Interviewer: The target is limonene-1,2-epoxide hydrolase from Alphaproteobacteria: MSHRATLEALFDDWWAGRLEAIADRFAADAVWHFSAATKPPAIGREAIMAFLTAYAAGAVATRLRLLRAAEDGDTLFIEAVEDFDTAAGRSVLVPYAGVLTFRDGLITDWRDYFDRALVDGQITGTAALPDYAQDLLEPPGR

The starting nanobody, numbered sequentially along its chain, is: DVQLQASGGGSVQAGGSLRLSCVASQNIDDFKFIGWYRQVPGSQRERVALIERGRPNYAGSVEGRFTISRDNAKNSIYLQMNNLKPEDSAVYYCRAYSRDDYWGQGTQVTVSS

Predicted structure:
């Protein structure tokens, strides 16, 4: 199975609410920088499971979309969009880039890069995804 | 390809009621979530009410006043809106999600004081 296919299967588990299945796709010592440089990483399956559980409690109508991916050996580079609603009903749109490292079909490292301040502003209603950034929600045109 | 047809919008005095309908081109149970969003000019769309994994979920501002329901035999969902307020005035959109995100064309709700 390609690394892209493994990640797409992870998104299917997320859609189905199979949180343990998601966590099992990580190596026992995996490091997930789910908010690279702006929050501490989740280290190990227990911490990853705790993160997934907290996320599921706070987000409604979550969509995870893979726009593009490229593989270089055991590394997968992605461009993706996560969007969800807050409890208050505000839409939060998160275009991001990610880098995943695999070993023996398991994720050992995952780094998600995005503008945390823009995410936090959307959550609080003090910011929106600017009009000039709307095309980041889709693959580039031809 | 999924089609969503929303209807039931209109004008009403504050305190009044309206019922919105959305007909999908496939069974409601095929979607991860389906429900209603609304948008006022100059703002992003916001969630009003959804059925997600078979359970209703409401924005706090409408809880107790609005009720989402479904009729799987008619591939339809409904939004009963009671005790309407001027701040409920918006274009209401039906949205459904599975692997792709689908939006209906919207129906205008206007609540006058």
């Amino acid at each position: 199975m390609s690394h892209r296919a493994t990640l797409e299967a992870l998104f299917d588990d997320w859609w189905a609410g199979r949180l343990e299945a998601i966590a099992d796709r990580f190596a026992a010592d995996a490091v997930w920088h789910f908010s690279a440089a702006t929050k501490p990483p989740a280290i190990g399956r227990e911490a990853i499971m705790a993160f997934l559980t907290a996320y599921a409690a706070g987000a409604v109508a979550t969509r995870l979309r893979l726009l593009r991916a490229a593989e270089d050996g055991d590394t997968l580079f992605i461009e993706a969009v996560e969007d969800f609603d807050t409890a208050a009903g505000r839409s939060v749109l998160v275009p991001y880039a990610g880098v995943l490292t695999f070993r023996d079909g398991l994720i050992t490292d995952w780094r998600d890069y995005f503008d945390r301040a823009l995410v936090d502003g959307q959550i609080t209603g003090t910011a929106a995804l600017p009009d000039y950034a709307q095309d980041l929600l889709e693959p580039p045109g031809r | 390809d999924v089609q969503l047809q929303a209807s039931g919008g209109g004008s009403v005095q504050a305190g009044g009621s309206l019922r919105l309908s959305c007909v999908a081109s496939q069974n409601i149970d095929d979607f991860k979530f389906i429900g209603w969003y609304r948008q006022v000019p100059g703002s992003q769309r916001e969630r009003v009410a959804l059925i997600e994994r078979g359970r209703p979920n409401y924005a706090g501002s409408v809880e107790g006043r609005f009720t989402i329901s479904r009729d799987n035999a008619k591939n339809s969902i409904y939004l009963q809106m009671n005790n309407l307020k001027p701040e409920d005035s918006a274009v209401y959109y039906c949205r459904a999600y599975s692997r792709d995100d689908y939006w209906g064309q919207g129906t205008q709700v206007t609540v006058s004081s």

Designer: All the structures and binding outcomes here are computed, not measured.

Interviewer: How does the first mutant, F33Y+S98R, fare?

Designer: It ranks lower than the start. The binder's F33, in CDR1, rests against target A61 and R63, while S98, in CDR3, only grazes target W15. The mutant has no reliable pose, so neither the added hydroxyl nor the added charge can be singled out.

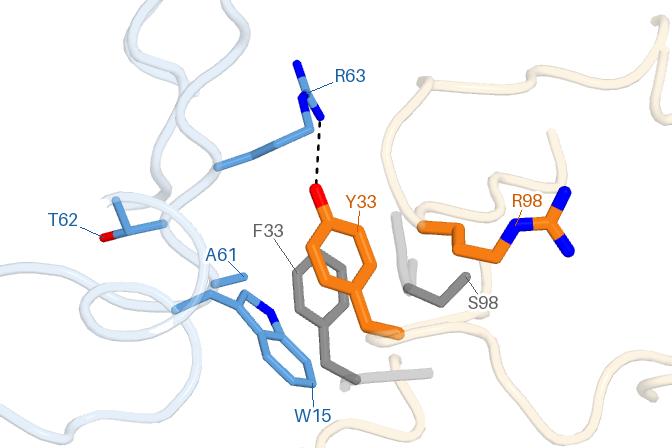
F33Y+S98R near target W15, A61, T62 and R63, with old side chains gray, new ones orange and target residues blue. Throughout, dashed lines are the polar contacts of just the one model drawn; the text goes by what most predictions agree on, which may be fewer bonds.

Interviewer: What about R53T, in CDR2?

Designer: That is predicted to weaken binding. The binder's R53 brushes the target from W14 to G17, and with the shorter, neutral threonine the nanobody cannot be placed with confidence. Such light contacts don't explain the loss.

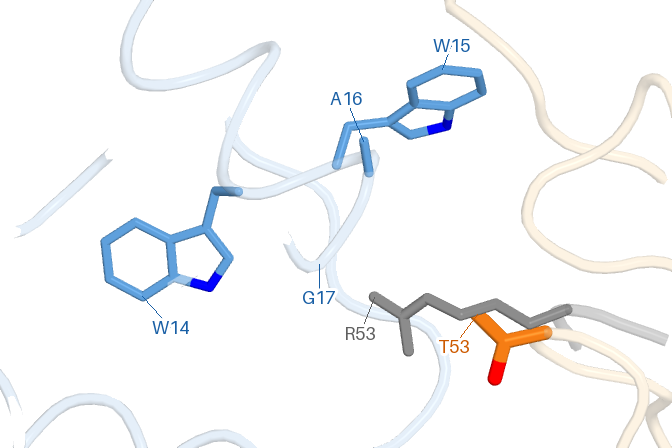
R53T beside target W14, W15, A16 and G17.

Interviewer: And F33W?

Designer: It is predicted to destabilize the complex. A larger ring replaces the one lying on target A61 and R63, but the pose is too uncertain to say where it goes.

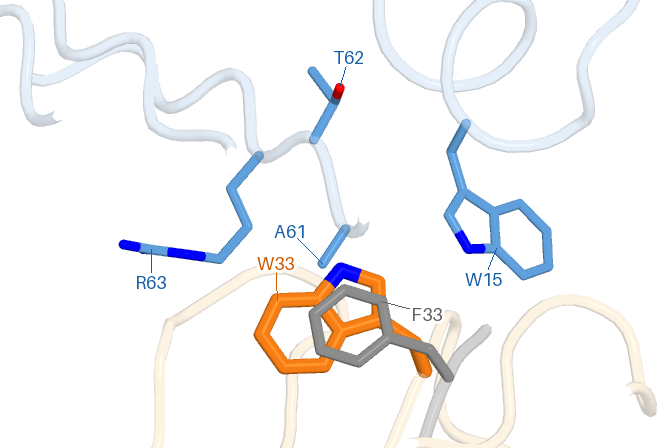
F33W with target W15, A61, T62 and R63.

Interviewer: What does F33Y+R95N do?

Designer: This mutant ranks lower. The binder's R95, in CDR3, sits near target R63, so asparagine would remove a possible repulsion between positive charges. Yet no dependable pose emerges, and any relief is impossible to separate from the effect of tyrosine.

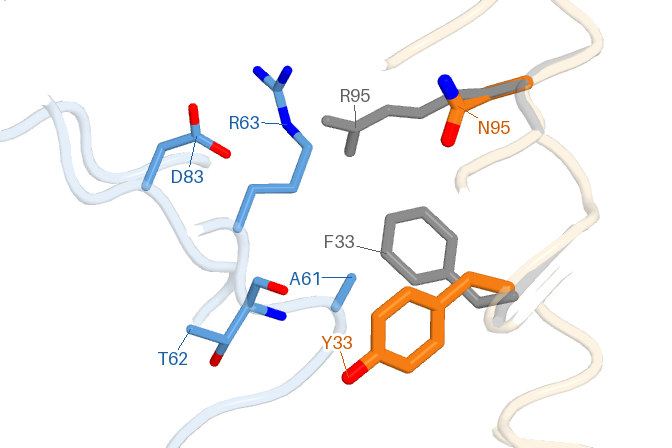
F33Y+R95N laid onto the earlier design's pose, with target A61, T62, R63 and D83.

Interviewer: How about F33W+S98D?

Designer: The pair is predicted to strengthen binding greatly, and becomes the working design. The binder's W33 packs on target A61 but no longer on R63, and D98 makes no lasting contact with the target. Since F33W alone ranks lower, S98D makes the difference in this background, though we don't see it without tryptophan. The contacts don't say why; aspartate might influence the shape or charge of CDR3.

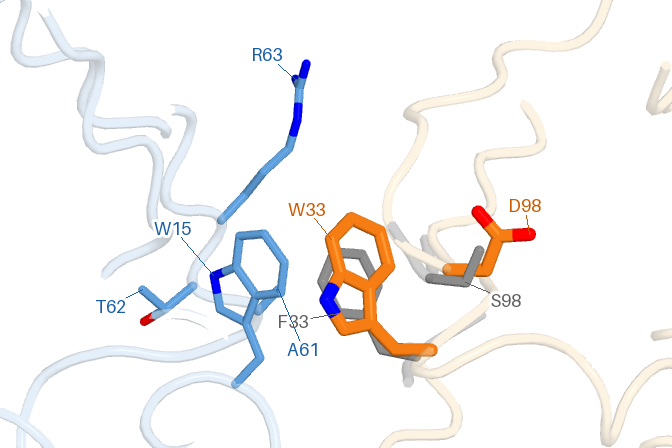
F33W+S98D near target W15, A61, T62 and R63.

Interviewer: What happens when Y97D is added?

Designer: It is predicted to stabilize the complex, so it is carried forward. The binder's tyrosine, in CDR3, lies against target W15 and R63. Aspartate still packs on W15, but also hydrogen-bonds to it and forms a salt bridge with R63. A small carboxylate seems well suited to sitting between an indole NH and a positive charge.

Nearby, binder K32 gains packing on target A16, and binder R99 gains a backbone hydrogen bond to R63. Binder R53 gives up a hydrogen bond to the backbone of W15.

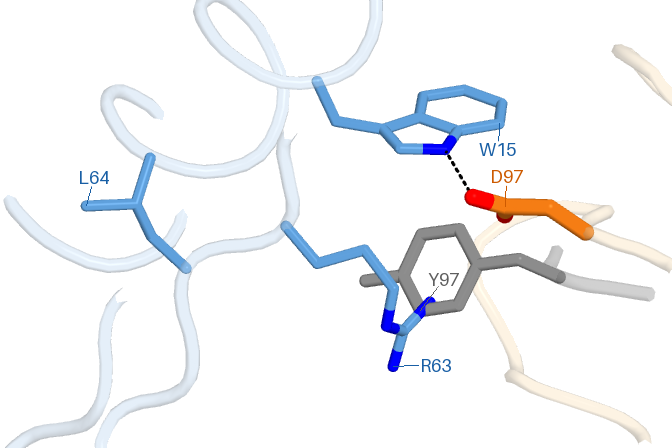
Y97D with target W15, R63 and L64.

Interviewer: And R99Y, further along CDR3?

Designer: It ranks below the working design. The binder's R99 forms a salt bridge with target D12 and packs on W15. Tyrosine keeps that packing and the backbone bond to target R63, but offers D12 a neutral hydrogen bond and packing instead. Binder K32 also leaves target A16. The ion pair is probably worth more than relieving the like-charge encounter between R99 and R63.

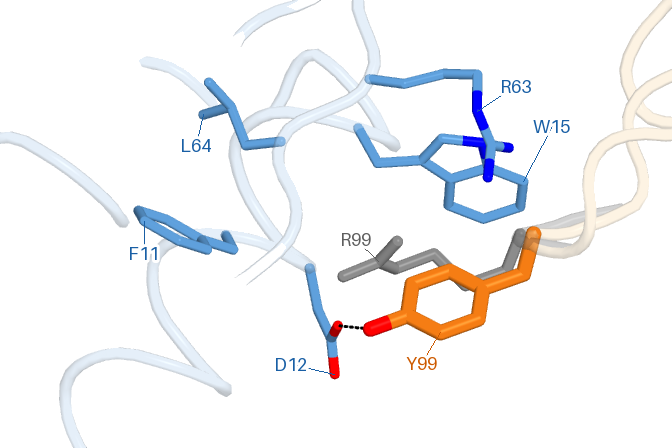
R99Y among target F11, D12, W15, R63 and L64.

Interviewer: What comes of D100I+D101L?

Designer: Weaker binding is predicted. In the binder's CDR3, position 100 hardly reaches target R63 with either side chain. L101 still packs on R63 but cannot make the aspartate's salt bridge, and binder R95 loses its own with target D83. Extra packing of binder D97 on R63, and removing a negative charge near D83, apparently don't compensate, though the two mutations aren't separated.

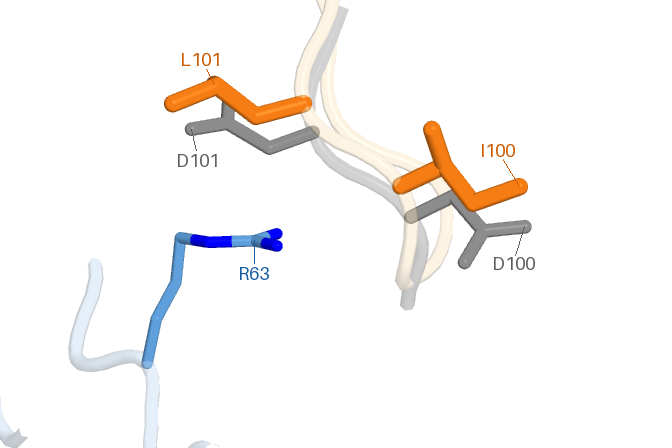
D100I+D101L beside target R63.

Interviewer: How does A59V+D97G compare?

Designer: It ranks lower. The binder's V59, in CDR2, only skims target A87, A88 and G89, where alanine skims A88. Glycine at 97 forfeits the hydrogen bond to target W15 and the salt bridge with R63, a plausible cost, although valine may contribute.

Elsewhere, binder W33 gains packing on R63, and binder E52 and R53 bond to the target backbone. But binder K32 loses target A16, and framework Q44 loses hydrogen bonds to target S91 and Q122.

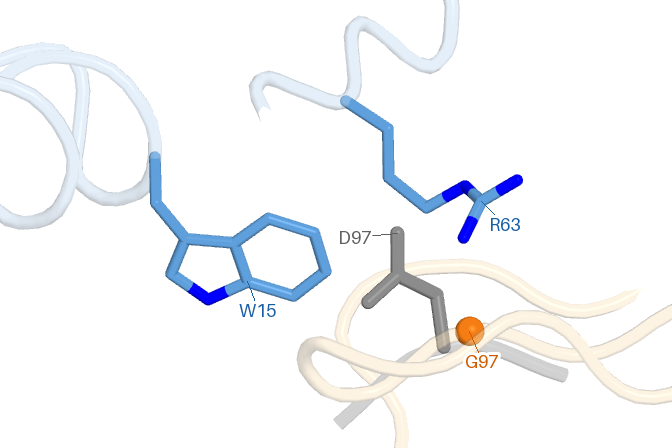
D97G with target W15 and R63.

Interviewer: What about K32M+D97S?

Designer: The prediction is a strongly destabilized complex. In the binder's CDR1, methionine preserves lysine's packing on target W15 and A16, but not its hydrogen bond to the W15 backbone. Serine at 97 still hydrogen-bonds to W15, without packing on it or pairing with target R63. Binder W33 picks up contact with R63, but polar interactions vanish at both mutated sites, and either loss could matter.

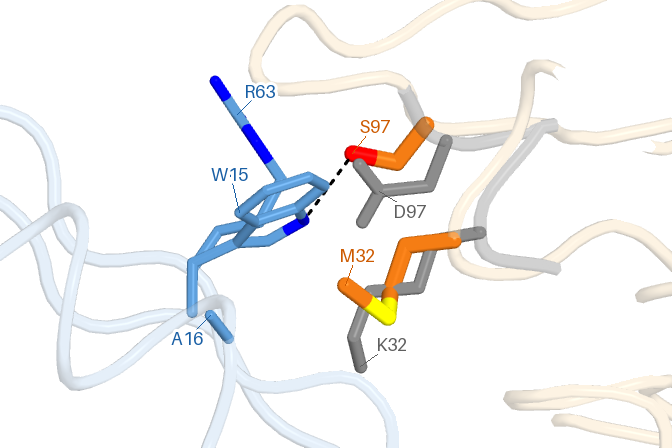
K32M+D97S near target W15, A16 and R63.

Interviewer: And A59W+R95Q?

Designer: That mutant ranks far lower. It puts a bulky ring where the binder's A59 just reaches target A88, and removes the charge that binder R95 uses to pair with target D83. Crowding or the missing salt bridge could be responsible, but without a trustworthy pose both are guesses.

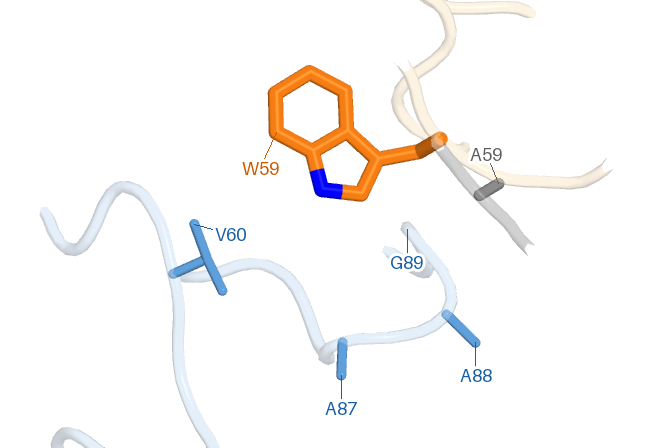
A59W beside target V60, A87, A88 and G89.

Interviewer: What does L50Y+R99F give?

Designer: Binding is predicted to weaken sharply. The binder's L50, in CDR2, has only marginal contact with target V60, while phenylalanine at 99 cannot form arginine's salt bridge with target D12. The pose is unreliable, so I can't apportion the effect.

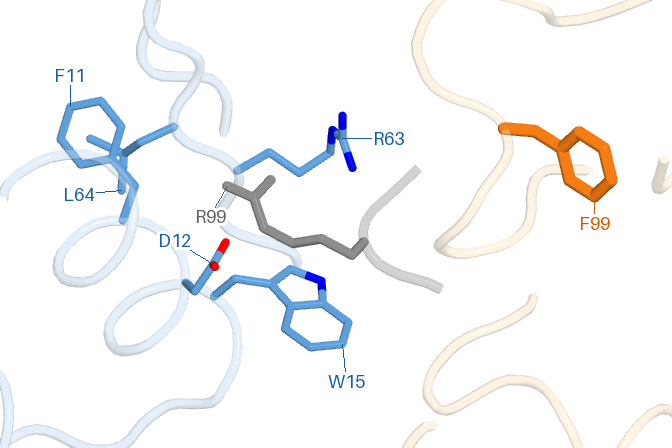
R99F laid onto the earlier design's pose, with target F11, D12, W15, R63 and L64.

Interviewer: How does D97E do?

Designer: It ranks far below the working design. The binder's glutamate retains the hydrogen bond and packing with target W15 and the salt bridge with R63, and even adds packing on R63. The losses are among its neighbours: binder K32 leaves target A16, and binder R99 loses its backbone bond to R63. I infer that the extra methylene disturbs how the loops sit, so charge alone is insufficient.

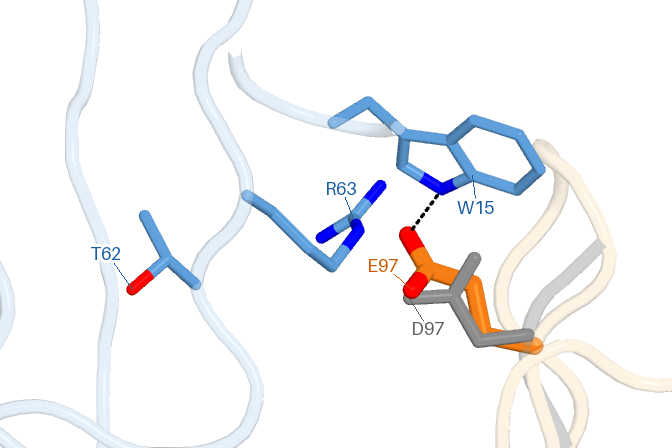
D97E with target W15, T62 and R63.

Interviewer: What about A59I+R99F?

Designer: Together they are predicted to destabilize the complex considerably. The binder's I59 now packs on target A88, and F99 lies on target D12 and W15, but the salt bridge with D12 and the backbone bond to target R63 disappear. Binder K32 loses target A16, and binder Q44 loses hydrogen bonds to target Q122 and L129, while binder R53 regains the W15 backbone. This fits a preference for arginine at 99, though isoleucine may share the responsibility.

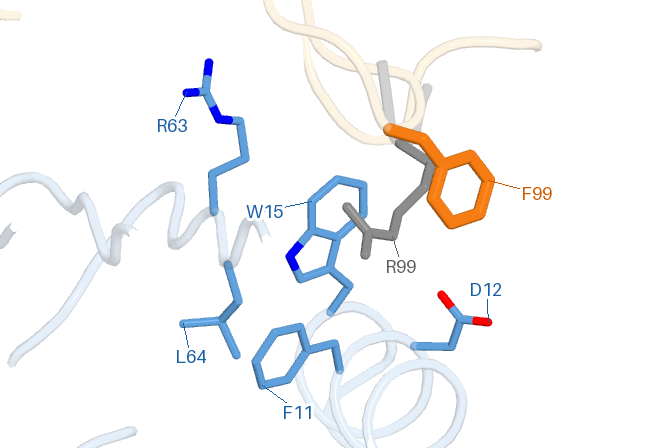
R99F among target F11, D12, W15, R63 and L64.

Interviewer: And D97N?

Designer: Much weaker binding is predicted. Asparagine is about the size of the binder's aspartate and keeps the hydrogen bond to target W15. However, it loses the packing there and the salt bridge with target R63, and binder R99 again loses its backbone bond. Taken with glutamate, this suggests that position 97 needs both negative charge and short reach.

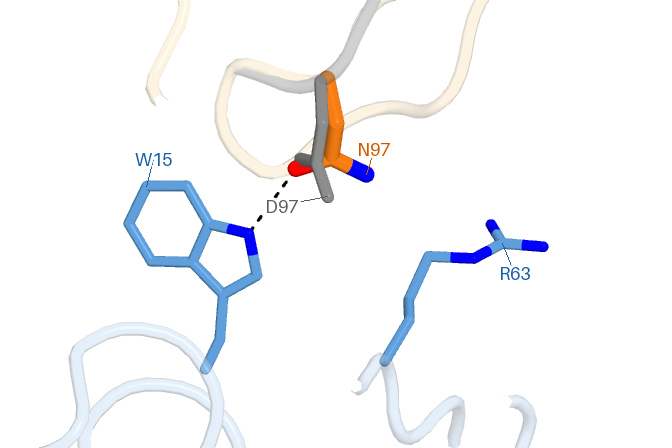
D97N beside target W15 and R63.

Interviewer: What happens with K32L+D98L?

Designer: It ranks much lower. Leucine lacks the amine of binder K32, which hydrogen-bonds to the backbone of target W15. The other leucine replaces binder D98, which scarcely meets W15 but matters alongside W33. No convincing pose results, so their effects can't be disentangled.

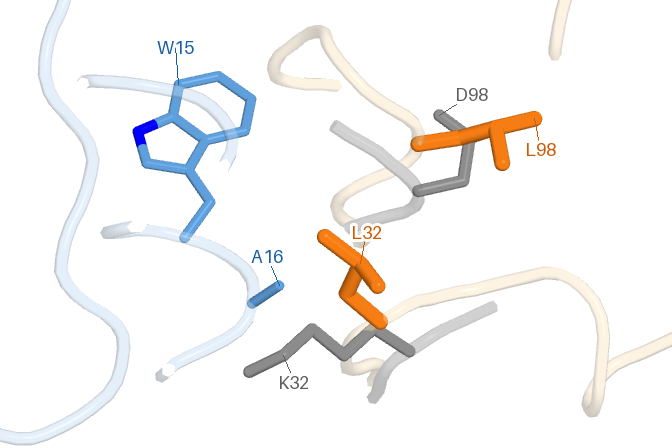
K32L+D98L near target W15 and A16.

Interviewer: Which design is best overall?

Designer: F33W+Y97D+S98D, which ranks far above the start and has a confidently predicted interface. Its sequence is: DVQLQASGGGSVQAGGSLRLSCVASQNIDDFKWIGWYRQVPGSQRERVALIERGRPNYAGSVEGRFTISRDNAKNSIYLQMNNLKPEDSAVYYCRADDRDDYWGQGTQVTVSS

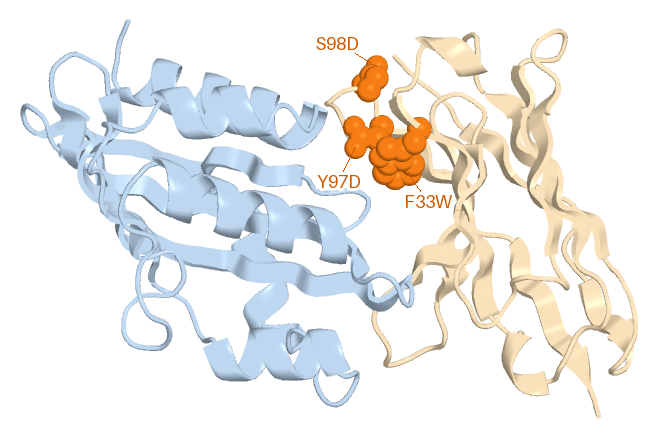
The whole final complex, with the target pale blue, the binder pale orange and the side chains that differ from the start as orange spheres.

Interviewer: So what does this target want from a binder?

Designer: The predictions favor a CDR3 whose charges complement the target's. The clearest preference is aspartate at binder position 97, meeting target W15 and R63. Around it, binder R99 pairs with target D12, binder D101 with target R63, and binder R95 with target D83. In CDR1, K32 holds target W15 and A16, and W33 covers target A61, though tryptophan is favored only in company with binder D98. The cases for K32, R95 and D101 rest on double mutants.

The binder's framework carries the rest. Y37 and R47 engage target D85, R47 also grips the target from T86 to G89, R45 bonds to target S91, and Q44 reaches target S91, Q122 and L129. None of these is mutated, so their importance is inferred from contacts alone.

The predictions argue against lengthening or neutralizing binder D97, and against trading the charged interface residues for hydrophobic or aromatic ones. Enlarging binder A59 also brings no gain in any combination tried.